Student: The target is a bacterial DUF2283 domain-containing protein: MAALKIYFDAEAKTLTVWFDNPENEFIAEETGQEVILIKDKDGKVIGFERLHYEMASIDDLTIEAVAI

The starting minibinder is: ANASITEFELRAEGGQLVFRIRFPGRPTVSRPLSPRLLELDDDALADEILRILRSLASSPDEVDALVERLRRSAAHDSMRARVAEIAEEARAA

Backbone model:
Amino acid sequence: MAALKIYFDAEAKTLTVWFDNPENEFIAEETGQEVILIKDKDGKVIGFERLHYEMASIDDLTIEAVAI
Amino acid sequence: ANASITEFELRAEGGQLVFRIRFPGRPTVSRPLSPRLLELDDDALADEILRILRSLASSPDEVDALVERLRRSAAHDSMRARVAEIAEEARAA
Repeated sequence: MAALKIYFDAEAKTLTVWFDNPENEFIAEETGQEVILIKDKDGKVIGFERLHYEMASIDDLTIEAVAI
Repeated sequence: ANASITEFELRAEGGQLVFRIRFPGRPTVSRPLSPRLLELDDDALADEILRILRSLASSPDEVDALVERLRRSAAHDSMRARVAEIAEEARAA
């Protein structure tokens, strides 16, 4: 089953988004300006990491704010 | 480490897009997204998911810069393809 997985690490202040199985990571390439592209052995981008990311401290994550 | 990580997951469940959220030390929350999202084409849907991610940030200007950088890289294409795959699973249910 396909899924988009997103991890926010509040201690490290990183946002990581995976488009594929993280176990396929072969290389992580800095692109400058706080974004790292994560690629598999074929060079396909399977995720990215944003550094210095701060998420709003909302307990009830406002899904209404994201609804149309 | 895990005590500081919030996990978000977008997936298809019961014919809808569902956003699942696991906060540290709290029960997992699942929220179905509006069924109107499935009426969008793939590009518009990917843009809407990016806007949802932007709305979670405490510093929207930094998220806008991130979105623009991602649009100029292969990461956006990969995101669009995954979101389209999830949407197709939801439509097929």

Tutor: All structures and binding effects here are predictions, so experiments might show something different.

Student: The first step is R31M with S59N. Binder R31 rests on target I63, and S59 grazes target E54. Would this hurt the binder's grip?

Tutor: No, predicted binding holds steady, so the start remains the parent, the design we build on. M31 still meets target I63, suggesting that contact needs no charge. N59 has no lasting partner.

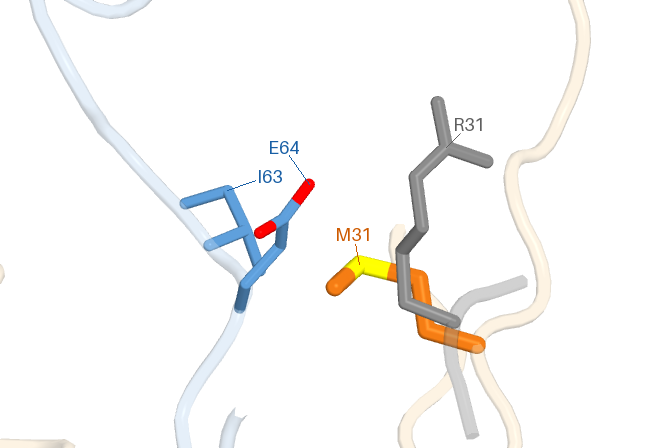
R31M beside target I63 and E64, with the old side chain gray, the new one orange and target residues blue. Throughout, dashed lines are the polar contacts of just the one model drawn; the text counts only contacts that most of the models share.

Student: R31W changes that same neighbour of target I63, and V63F replaces a binder valine against target Y53. Which way does binding move?

Tutor: Sharply downward in the prediction, so the parent stays. No reliable pose emerges; either larger ring may crowd the interface.

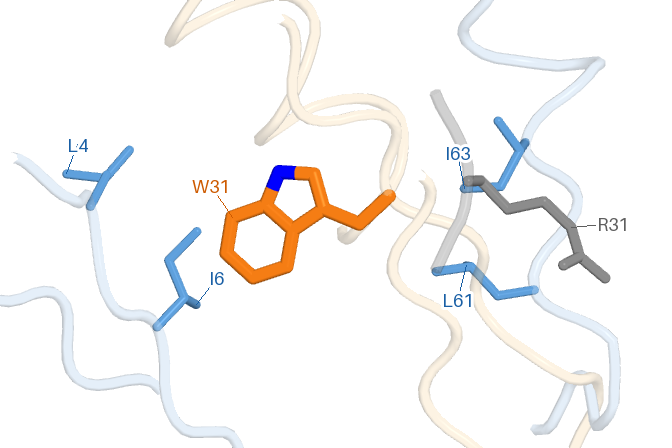
R31W laid onto the parent's pose, near target L4, I6, L61 and I63.

Student: Binder R26 skims target D59, while L66 lies against target F48 and R50. Would you keep R26K with L66V or drop it?

Tutor: Either way, predicted binding doesn't shift, and the parent stays. K26 forms a salt bridge with target D59, and V66 trades target F48 for V35. Packing lost elsewhere may offset any gain.

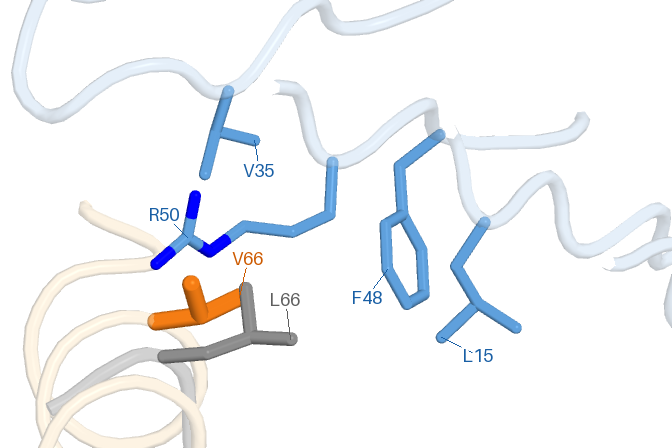
L66V among target L15, V35, F48 and R50.

Student: How do L10Y and A74L affect recognition? Binder L10 holds target L4 by backbone and side chain, and A74 brushes target V45.

Tutor: Predicted recognition suffers badly, so neither is kept. The pose is uncertain, but extra bulk could disturb the strand pairing or the loop.

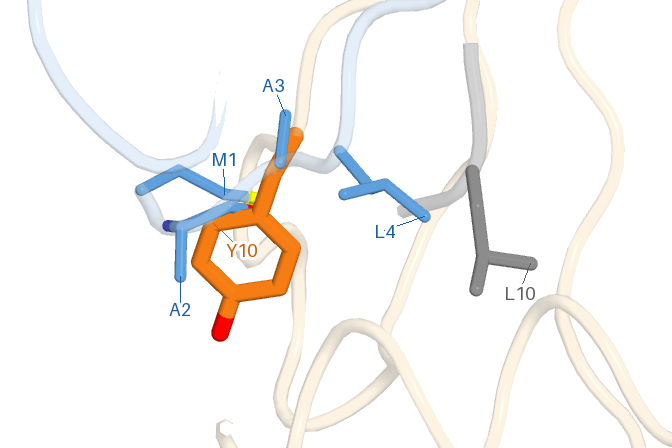
L10Y laid onto the parent's pose, beside target M1, A2, A3 and L4.

Student: Binder L56 touches target L61 and bonds to A56's backbone. Binder R82 hydrogen-bonds to the backbone of target A3 and F19. Would L56P with R82K weaken the grip?

Tutor: No, it is predicted to improve it, and this becomes the parent. P56 meets target D60, and K82 lies along target A3, L4 and F19. Proline cannot donate a backbone hydrogen bond but may stiffen the loop, while lysine's carbon chain may suit its nonpolar neighbours. Either edit could be responsible.

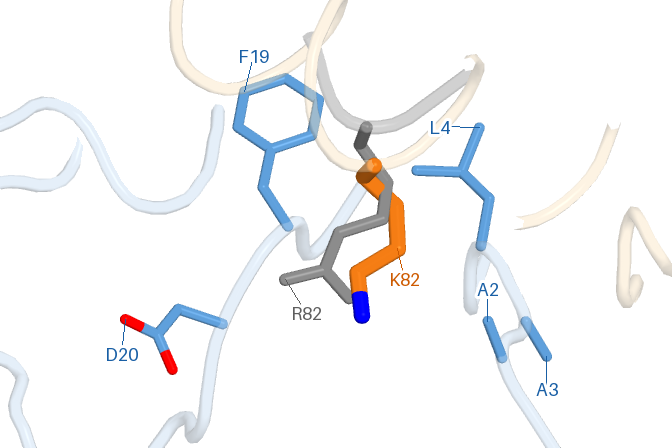
R82K beside target A2, A3, L4, F19 and D20.

Student: E7D shortens a binder residue resting on target Y7, and K82F replaces that lysine against target A3, L4 and F19. In which direction does binding go?

Tutor: Steeply downward, as modelled, so both are dropped. There is no dependable pose. Aspartate may reach too little, or a rigid ring may not fit where lysine bends.

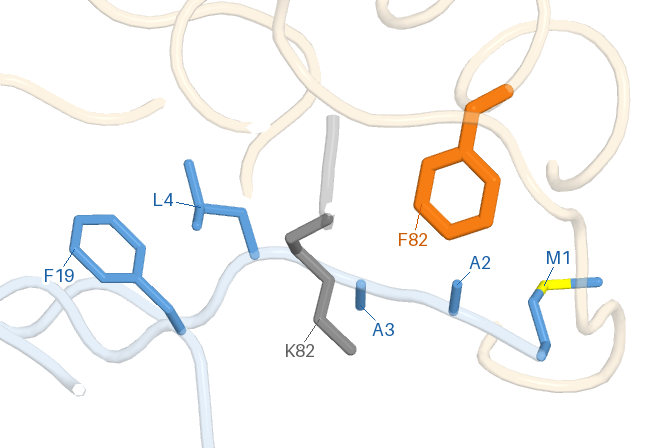
K82F laid onto the parent's pose, near target M1, A2, A3, L4 and F19.

Student: Binder F8 pairs with target I6 and also touches M55 and L61; binder A74 now has no stable contact. Keep or drop F8I with A74G?

Tutor: Keep it as the new parent; predicted binding improves. I8 retains the pairing and packing with target I6, G74 grazes target V45, and binder S73 gains target L37. Isoleucine's preference for strands or glycine's flexibility may help.

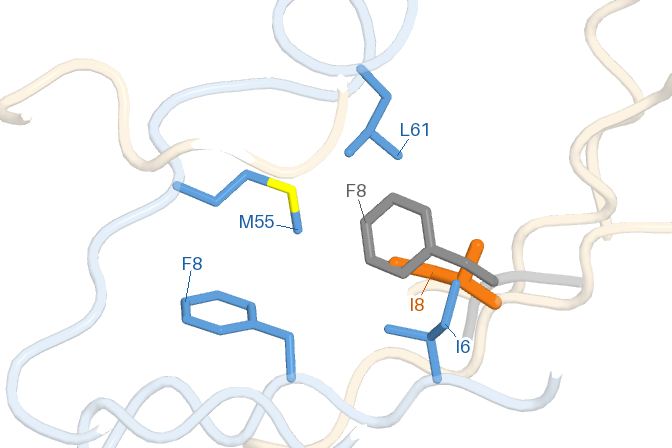
F8I among target I6, F8, M55 and L61.

Student: What do I8W and M79L do to recognition? Binder I8 sits on target I6, and M79 on target F19.

Tutor: Recognition is expected to suffer greatly, so the parent stands. Without a trustworthy pose, I can only suggest that tryptophan is too large or that branched leucine fits less well than methionine.

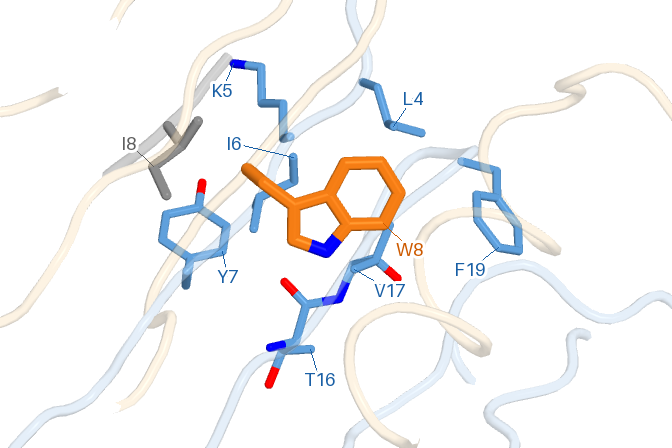
I8W laid onto the parent's pose, near target L4, I6, Y7, V17 and F19.

Student: Binder I52 contacts target E64 and A65, while S55 touches target Y53 and bonds to E54's backbone. Would I52Q with S55Q hurt?

Tutor: No, computed binding stays level, and the parent is unchanged. Q55 adds a hydrogen bond to target H52's backbone, but Q52 only skims target L61 and I63. The effects may cancel.

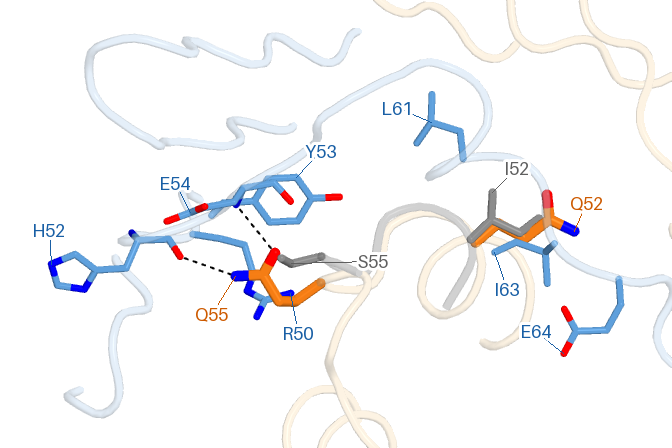
S55Q and I52Q near target H52, Y53, E54, L61, I63 and E64.

Student: Binder I21 touches target I58, and P56 touches target M55 and D60. Where do I21F and P56I take binding?

Tutor: Downward, by prediction, so both go. F21 meets target I63. I56 contacts target M55, L61 and I63 and restores the backbone bond to A56. Losing proline's rigidity or accommodating the ring may cost more than that bond returns.

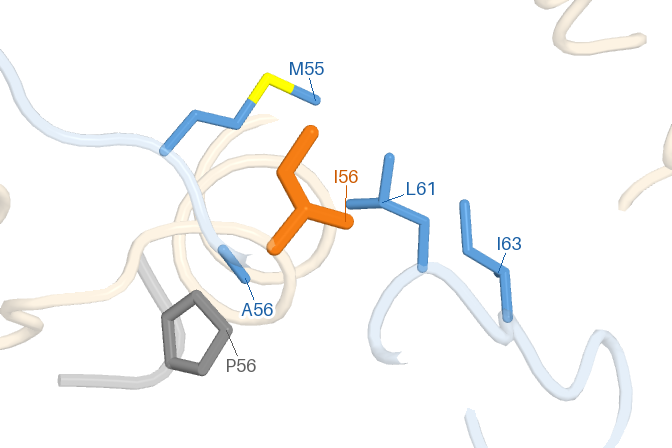
P56I with the parent laid onto the new pose, near target M55, A56, L61 and I63.

Student: Binder S4 hydrogen-bonds to target D9 and A10 and touches E11; binder R69 lies on target Q33 and V35. Would you keep S4L with R69A?

Tutor: It makes little difference to predicted binding, so we retain the parent. L4 keeps only the backbone bond to target A10, and A69 still touches target Q33. Neither original side chain seems essential.

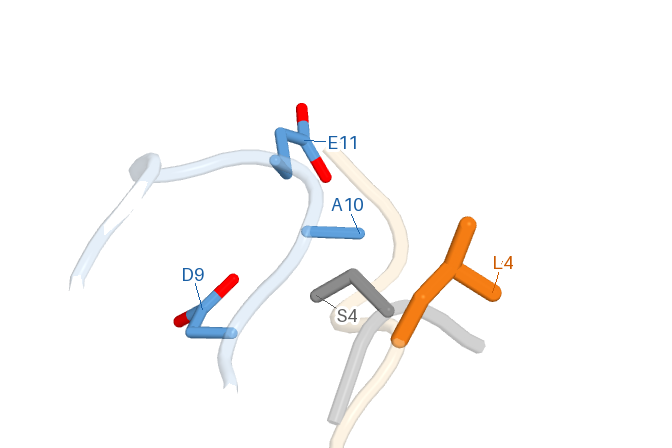
S4L beside target D9, A10 and E11.

Student: Can you explain how F23I with S73M affects recognition? Binder F23 meets target I58, and S73 meets target L37.

Tutor: Modelled recognition looks essentially the same, so the parent stays. I23 loses its contact while M73 adds target T31, perhaps an even trade.

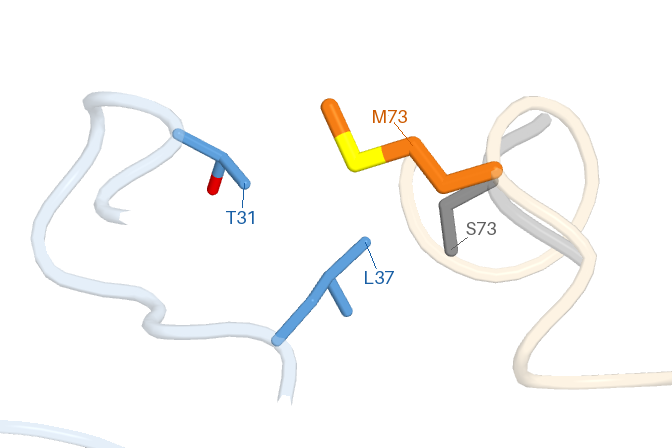
S73M beside target T31 and L37.

Student: Binder I49 just reaches target L4, and M79 rests on target F19. Would I49L with M79N loosen the grip?

Tutor: Yes, predicted binding weakens greatly, and neither is kept. No pose is convincing. Polar asparagine probably suits this greasy patch poorly, though I49L could also disturb the binder's core.

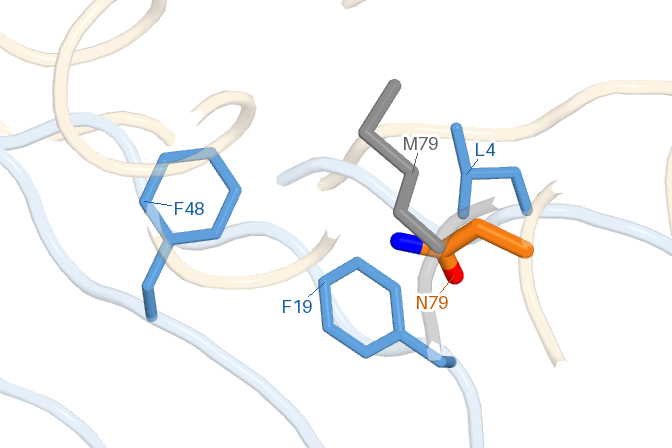
M79N laid onto the parent's pose, near target L4, F19 and F48.

Student: Binder I5 lies across target Y7 and D9, and S58 brushes target R50. Which direction for I5H with S58P?

Tutor: Downward: computed binding deteriorates, so the parent remains. H5 loses target Y7, P58 has no steady partner, and binder S4 loses its bond to target D9. Histidine may support the strand less well, or proline may strain its loop.

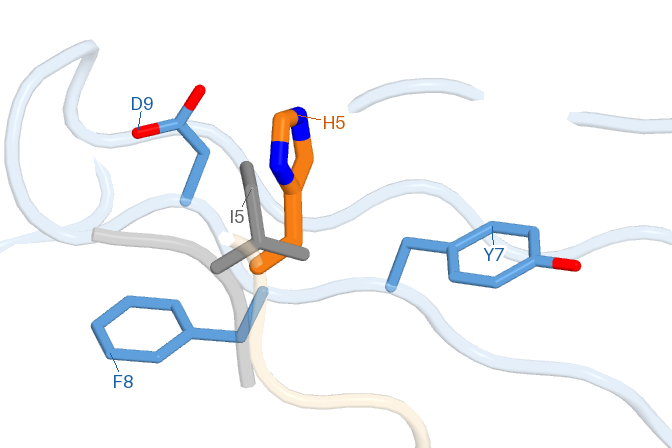
I5H beside target Y7, F8 and D9.

Student: Binder R54 forms a salt bridge with target E64, and its backbone bonds to target Y53. Binder R69 touches target Q33 and V35. Keep or drop R54L with R69L?

Tutor: Keep it; predicted binding improves, making this the parent. L54 lies against target R50, and L69 against target T31 and Q33. Leucine favors helices and may cover the carbon portions of these polar residues well, though the two edits' effects can't be separated.

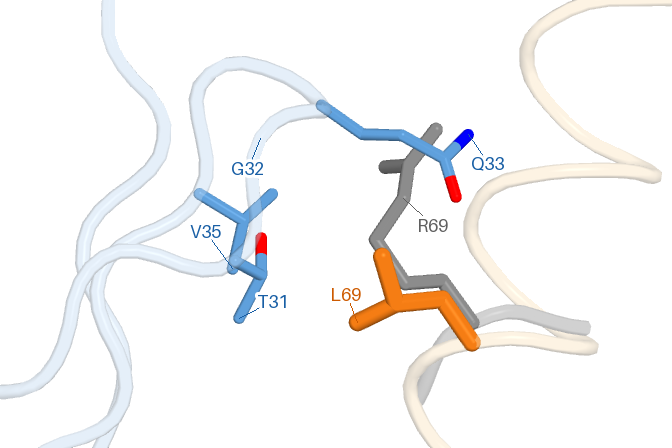
R69L beside target T31, G32, Q33 and V35.

Student: How does recognition respond to I5T with L45A? Binder I5 covers target Y7 and D9, while L45 has no regular target contact.

Tutor: It suffers severely in the prediction, so both are dropped. The pose is unreliable. Threonine offers less nonpolar surface, and trimming L45 might destabilize the binder's own fold.

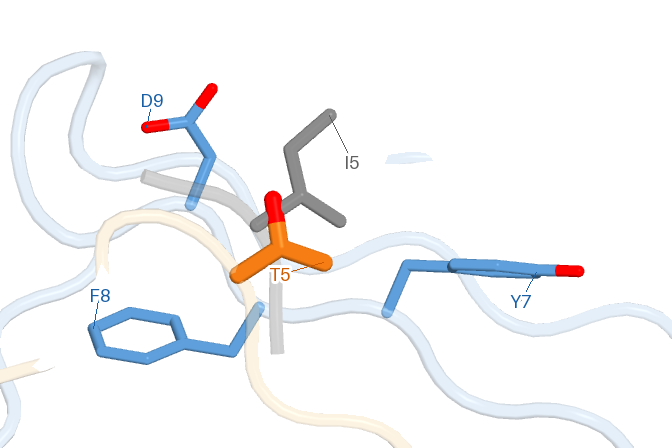
I5T beside target Y7, F8 and D9.

Student: Binder L53 touches target I6, with its backbone bonded to target Y53, and L66 touches target R50. Would L53K with L66Y hurt the grip?

Tutor: Yes, it is expected to weaken binding, so the parent stays. Y66 adds target V35, but K53 leaves target I6 and makes only glancing contacts. A charge probably fits that hydrophobic site poorly, though tyrosine may contribute.

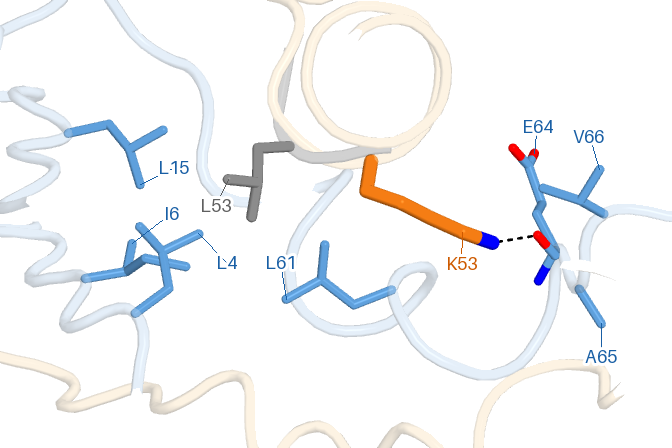
L53K among target L4, I6, L15, L61, E64 and A65.

Student: Binder I5 meets target Y7 and D9, and P56 now nestles among target Y53, M55, D60 and L61. Which way do I5W and P56K move binding?

Tutor: Downward, as computed, so neither is kept. W5 retains both partners, while K56 loses target Y53 and bonds to D60's backbone. Binder S34 also loses its backbone bond to target A65. A looser loop could explain this, as could bulk on the strand.

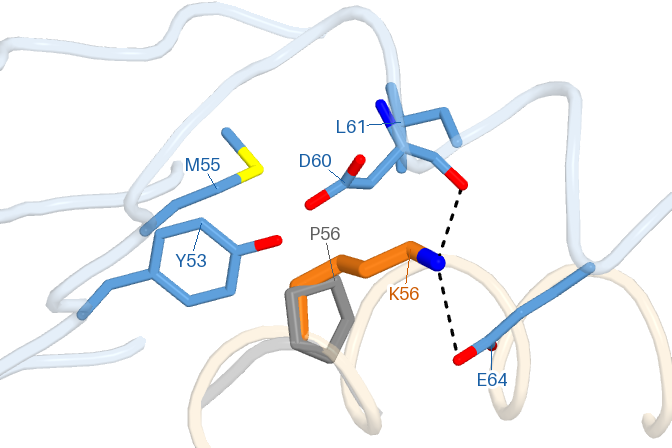
P56K among target Y53, M55, D60, L61 and E64.

Student: Which design is best overall?

Tutor: The one carrying F8I, R54L, L56P, R69L, A74G and R82K, predicted to bind far better than the start: ANASITEIELRAEGGQLVFRIRFPGRPTVSRPLSPRLLELDDDALADEILRILLSPASSPDEVDALVELLRRSGAHDSMRAKVAEIAEEARAA

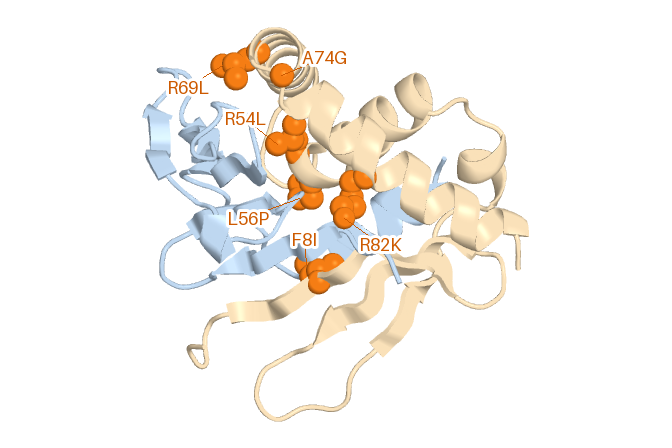
The final complex, with the target pale blue, the binder pale orange and side chains that differ from the start as orange spheres.

Student: So what does this target want from a binder?

Tutor: The predictions favor a binder strand whose T6, I8 and L10 pair with target F8, I6 and L4, with isoleucine at binder 5 covering target Y7. They favor medium-sized hydrophobic side chains on the helices: L53 against target I6, L50 and L70 against target F48, and M79 against target L4 and F19, alongside flexible K82. Proline at binder 56, glycine at 74 and leucines at 54 and 69 also belong to the preferred combination.

Because the edits come in pairs, single-position lessons are inferences. Still, the predictions argue against large rings at binder 8, 10 and 82, polar residues at 5, 53 and 79, and replacing P56. An added hydrogen bond or salt bridge does not by itself promise better predicted binding.